A methionine on a strand of the target, a PqqD family protein from Cytophagales, lies where two parts of a 73-residue minibinder meet: the binder's N-terminal loop pairs with its backbone, and helix 3 rests against it.

Target sequence: MFNIFKKKPKEVPPFHELEKSEQKDQFFKRLSQWDWLDSDTIHVIDRNAPRMITMDPWPQLVFLSAKGQITISEFVYEMVGKYGRSQTVPEELDVIVLDTIDRLINEGLIALLNEQEVLPYYIDLPTSMQEKEKAERLMIRDNFLKK

Starting binder: SYKEKTPEVVRKILEDEEVRKDKEFLRHLKAVLELYIIYLEEALEEDPDNEDIRDKYEKFKEILEYVKYLLSQ

Co-folded model of the target and the binder:
């Protein structure tokens, strides 16, 4: 059987830093409200600074994926799936993700979880898609908004 | 990297005629500004003498009124 015309199979790096990470099986969730600024970029409202910010593509992708539903390991392998058969998956992909997550945690924009959690309504949806009165009521109930 | 959208940055964005005509963009910006202004108010209640927060609050309130004006046209 000759497969000389077959494309190279996708290689998955060994991800040594992911395998060593004590956090790899933790879930992660965003802590800040957000909306689309344009088709490619979000604003994030960091209520603790306070500041309204945009992010580089990797932090933005991590922030948007931070729904409390997948682990860091699951996210890394989901990113592998974004590479086509003719593309090489970076060997440092796990380092990029781990560093990005660490930086977002240090900024107070995401948190790690031992179990899955559902995001609050006012964190989950883009701010412009929310019913304002419902969002405000839930934020007050949760002590996310003082008044 | 993270980049703060200061009042000056947002004003410069709104100088673009195509942006001022984009109602969807303006609705998204309005929603975010309304929320951000609430947090600026809370921060001023905790630190009334913070001139940086007060400056942002006053300028973003002016920007919000301008965005509302653009949406009303």

All structures and effects are computed rather than measured, with each effect drawn from a comparison of predicted interfaces. Every mutation is made in the binder, on the running best.

## Round 1: S1->P

Introducing S1->P is predicted to leave binding intact. At the tip of the loop, proline keeps the backbone pairing with target D56 and trades a second hydrogen bond to that residue for packing. The starting design remains the running best.

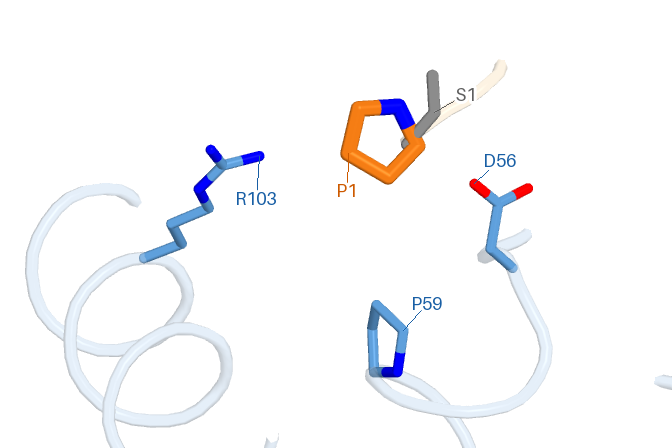
S1->P near target D56, P59 and R103, with the old side chain gray, the new one orange and target residues blue. These views use one predicted model apiece and draw its polar contacts as dashes; only those that persist from model to model count as bonds in the text.

## Round 2: Y39->L

Under the Y39->L variant, the modelled interaction is disfavoured. On helix 3, tyrosine hydrogen-bonds to target Q33 and lies against I45, R47 and L145, whereas leucine reaches only R47. Binder I38 picks up target L145, apparently too little to compensate, and the mutation is dropped.

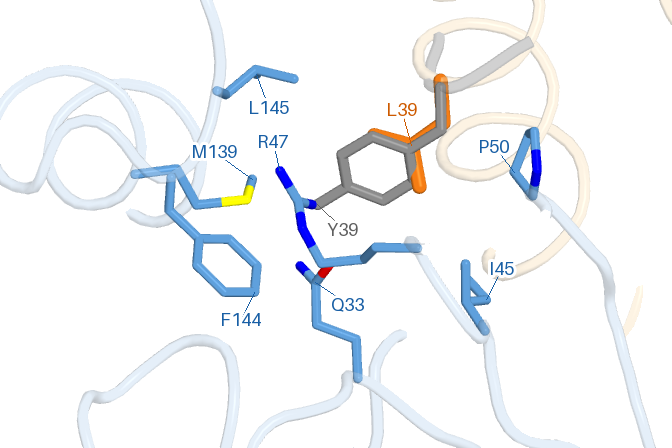
Y39->L among target Q33, I45, R47 and L145.

## Round 3: L40->I

With L40->I engineered in, the target is expected to find the binder an unchanged partner. Leucine on helix 3 rests on target P50, while isoleucine only grazes it, suggesting that this contact contributes little. L40 stays.

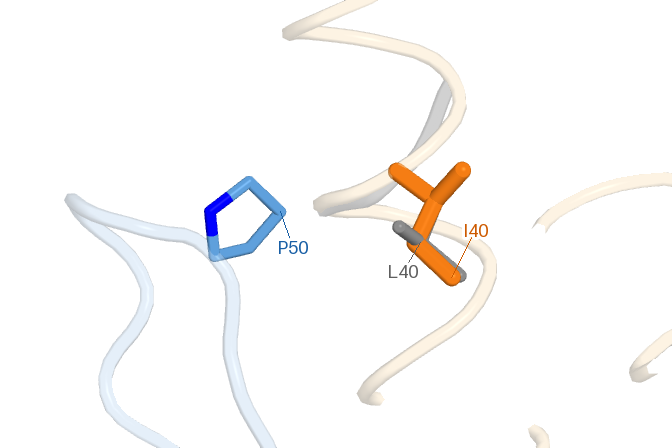
L40->I beside target P50.

## Round 4: E4->K

E4->K is expected to weaken binding sharply. The loop glutamate lies against target R51, but with lysine the binder cannot be placed reliably. Repulsion between positive charges is a plausible cause, although there are no dependable new contacts to confirm it. E4 is retained.

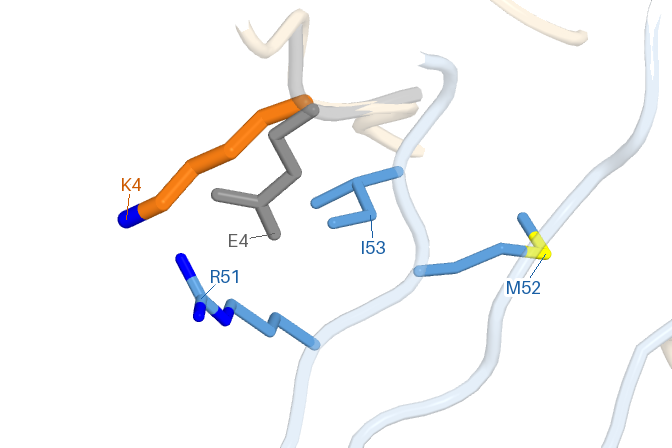
E4->K beside target R51, M52 and I53.

## Round 5: A31->E

What A31->E produces is weaker predicted binding. Alanine on helix 3 fits against target T127 and S128. Glutamate gives that up for a salt bridge with target K132, and binder H28 loses its packing against target D35. The close fit seems to outweigh both this bridge and another gained between binder E42 and target R47, so A31 stays.

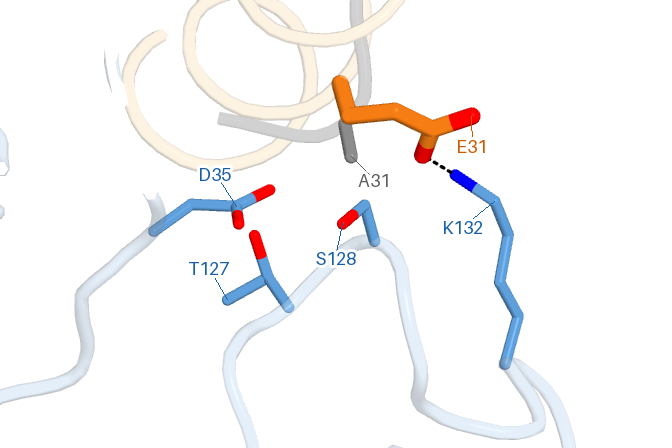
A31->E among target D35, T127, S128 and K132.

## Round 6: K56->Y

When it comes to K56->Y, computed binding gets worse. Lysine reaches from helix 4 to hydrogen-bond with the backbone of target P50, whereas tyrosine finds no lasting contact. Losing that bond probably costs more than the packing gained by binder L35 and Y39 returns. K56 is kept.

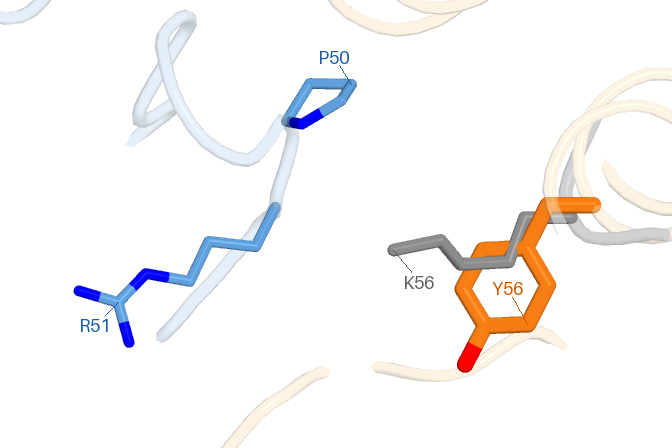
K56->Y near target P50 and R51.

## Round 7: L35->A

Introducing L35->A is predicted to raise binding. Leucine contacts target Q33 and M139, while alanine only brushes Q33, I45 and T127. However, the backbone of binder V32 gains a hydrogen bond to target T127, and binder Y39 meets target F144. The smaller side chain may let helix 3 seat better. This variant becomes the running best.

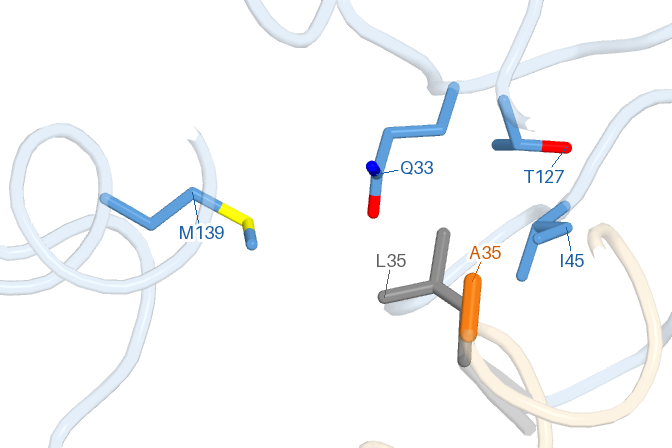
L35->A among target Q33, I45, T127 and M139.

## Round 8: Y2->N

Under Y2->N, the modelled interaction is disfavoured. The loop tyrosine covers target I53, M55, P59, L104 and E107. Asparagine hydrogen-bonds to E107 but packs only against I53, and is probably too small for this largely nonpolar patch. Hydrogen bonds from the backbone of binder S1 and V32, to target D56 and T127 respectively, are also lost. The mutation is dropped.

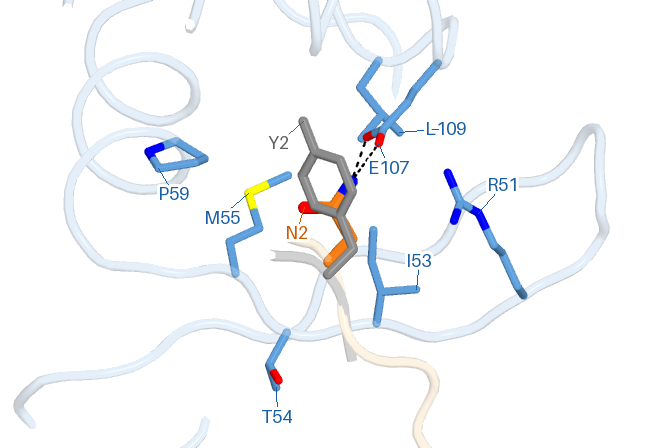
Y2->N near target I53, M55, P59 and E107.

## Round 9: K5->P

With K5->P built in, the binder is predicted to be a far looser partner. Lysine pairs its backbone with target M52 and lies against M52 and T54, whereas the proline variant yields no reliable bound arrangement. Proline lacks an amide hydrogen and restricts the chain, which likely disrupts the pairing. The running best stands.

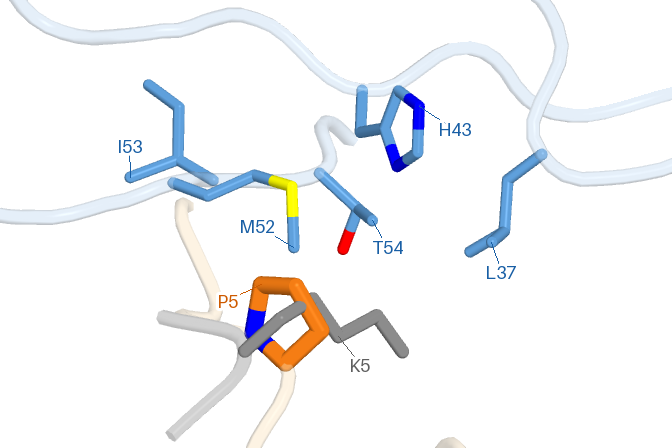
K5->P beside target H43, M52 and T54.

## Round 10: Y2->H

Y2->H is expected to improve binding. Histidine keeps tyrosine's packing against target I53, M55 and P59, gives up L104, and forms a hydrogen bond to E107. Asparagine also makes that bond, so the benefit seems to come from combining it with a ring. Although binder S1 loses its backbone pairing with target D56, H2 joins A35 in the running best.

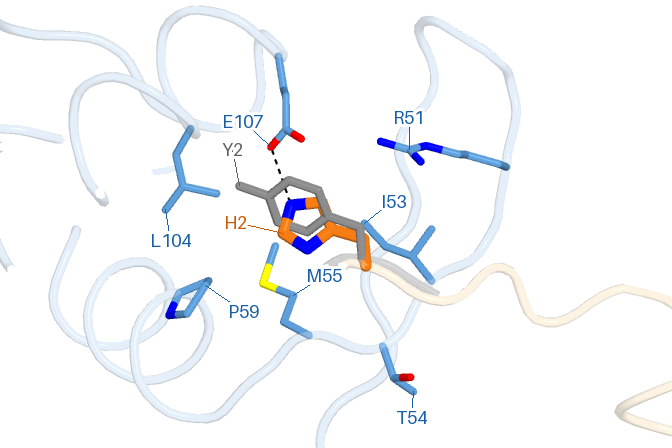
Y2->H among target I53, M55, P59, L104 and E107.

## Round 11: Y39->V

What Y39->V produces is tighter predicted binding. Valine lets go of target Q33 and F144 but holds I45 and R47. Binder R27 gains a hydrogen bond to the backbone of target S128, and binder Y36 shifts its bond from the backbone of target P50 to that of M52. A compact residue may allow these adjustments, though the earlier leucine is an imperfect comparison because that binder still has L35 and Y2. V39 is carried forward.

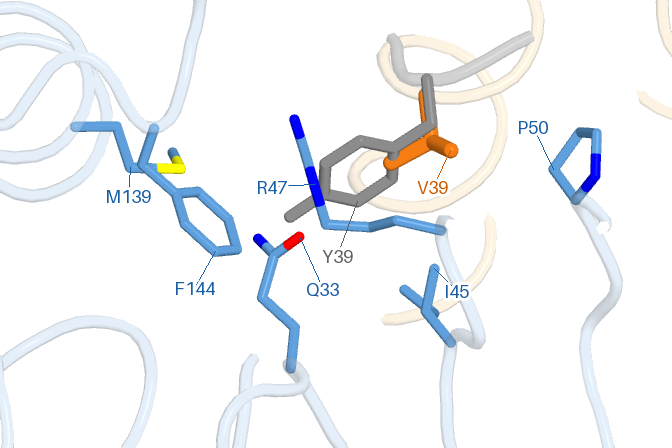
Y39->V among target Q33, I45, R47 and F144.

## Round 12: I53->E

As for I53->E, computed binding stays about where it was. Either side chain at this position on binder helix 4 touches target P50. Binder R27 loses its bond to target S128 and binder E42 its packing against target K146, at no evident cost. The mutation is not adopted.

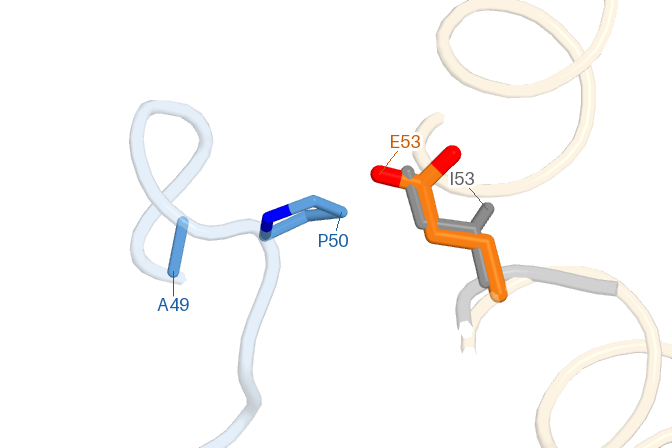
Binder I53->E beside target A49 and P50.

## Round 13: H28->Y

Introducing H28->Y is predicted to lower binding. Histidine on helix 3 hydrogen-bonds to target D35 and S128. Tyrosine leans on target W36 and S128 but makes neither bond, and binder V32 also loses contact with target D35. The larger ring appears ill suited to this polar spot, and H28 stays.

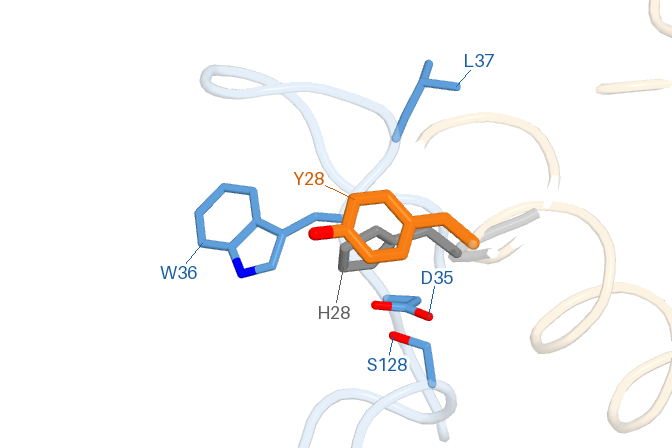
H28->Y among target D35, W36, L37 and S128.

## Round 14: V39->A

Under V39->A, the modelled interaction is essentially unaffected. Alanine keeps target R47 and loses I45, while binder L33 gains contact with target M52. Reaching I45 from here thus seems dispensable, so its loss alone cannot explain the leucine result. V39 remains in the running best.

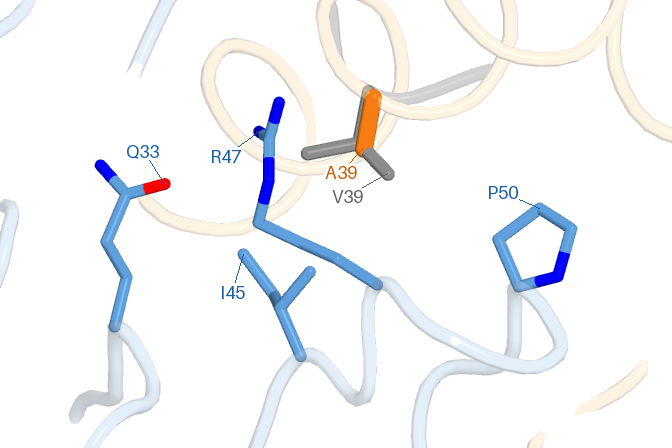
V39->A near target Q33, I45, R47 and P50.

## Round 15: F25->K

If F25->K is engineered in, the target is expected to find much the same partner. Phenylalanine on helix 3 sits against target L37, while lysine only skims L37 and D38, which suggests that this nonpolar contact is peripheral. F25 stays.

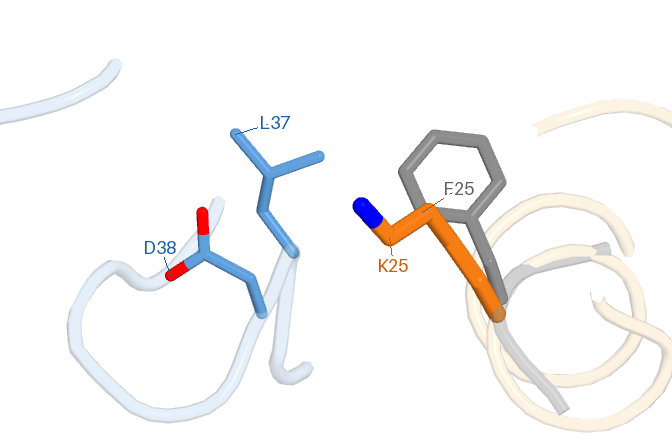
F25->K beside target L37 and D38.

## Round 16: E46->A

E46->A is expected to leave binding as is. Alanine removes a salt bridge from helix 3 to target K146 and offers no stable contact in return. The charge pair may add little because water competes for both partners. The running best is unchanged.

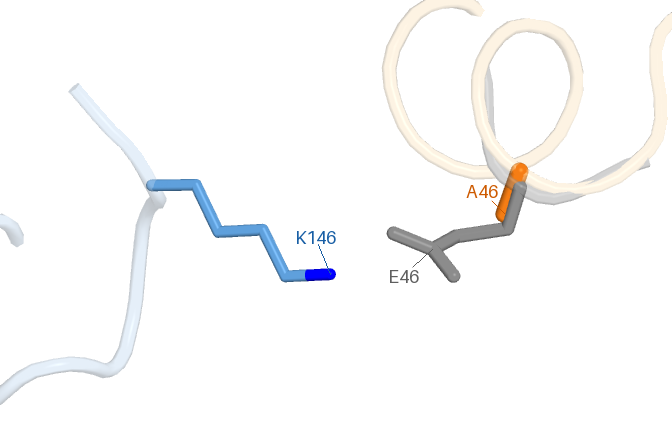
E46->A near target K146.

## Round 17: K5->E

What K5->E produces is unaltered predicted binding. Glutamate preserves the backbone pairing with target M52 and the packing against H43, M52 and T54, and adds a hydrogen bond to H43. Taken with the proline result, this suggests that the backbone matters more here than the charge. K5 is retained.

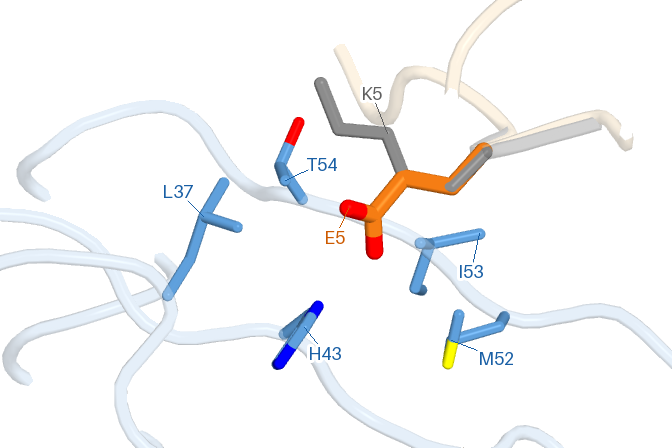
K5->E beside target H43, M52 and T54.

## Round 18: K3->R

When it comes to K3->R, computed binding holds steady. Arginine keeps the loop's backbone pairing with target T54 and adds a salt bridge to target D56, without apparent benefit. The mutation is not carried forward.

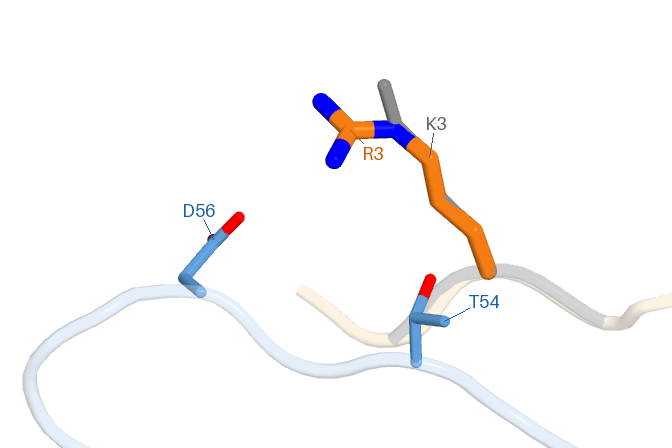
K3->R beside target T54 and D56.

## The overall best design

The overall best carries Y2->H + L35->A + Y39->V and is predicted to bind far better than the starting design, with a confidently modelled interface.

Final binder: SHKEKTPEVVRKILEDEEVRKDKEFLRHLKAVLEAYIIVLEEALEEDPDNEDIRDKYEKFKEILEYVKYLLSQ

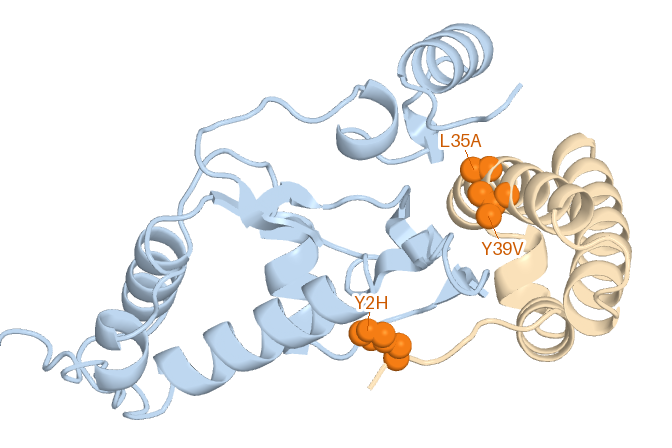
The final complex, with the target pale blue, the binder pale orange and the side chains of Y2->H + L35->A + Y39->V as orange spheres.

## What the target wants from a binder

The predictions favour an N-terminal loop whose backbone pairs with target T54 and M52 through binder positions 3 and 5, where side chains have some latitude. Position 2 does best with a ring that covers target I53, M55 and P59 while hydrogen-bonding to E107. At position 4, glutamate suits the neighbouring target R51.

On the binder's helices, the predictions favour H28 for its hydrogen bonds to target D35 and S128, alanine at 31 and 35, valine or alanine at 39, and K56 as a donor to the backbone of target P50. Binder V32 and Y36 cover target I45 and M52, though neither is tested by mutation. Binder positions 1, 25, 40, 46 and 53 tolerate the substitutions tried, and extra salt bridges bring no evident gain.

The changes to avoid most in the binder are lysine at 4 and proline at 5, followed by asparagine at 2, tyrosine at 28 or 56, glutamate at 31 and, at least in the starting design, leucine at 39.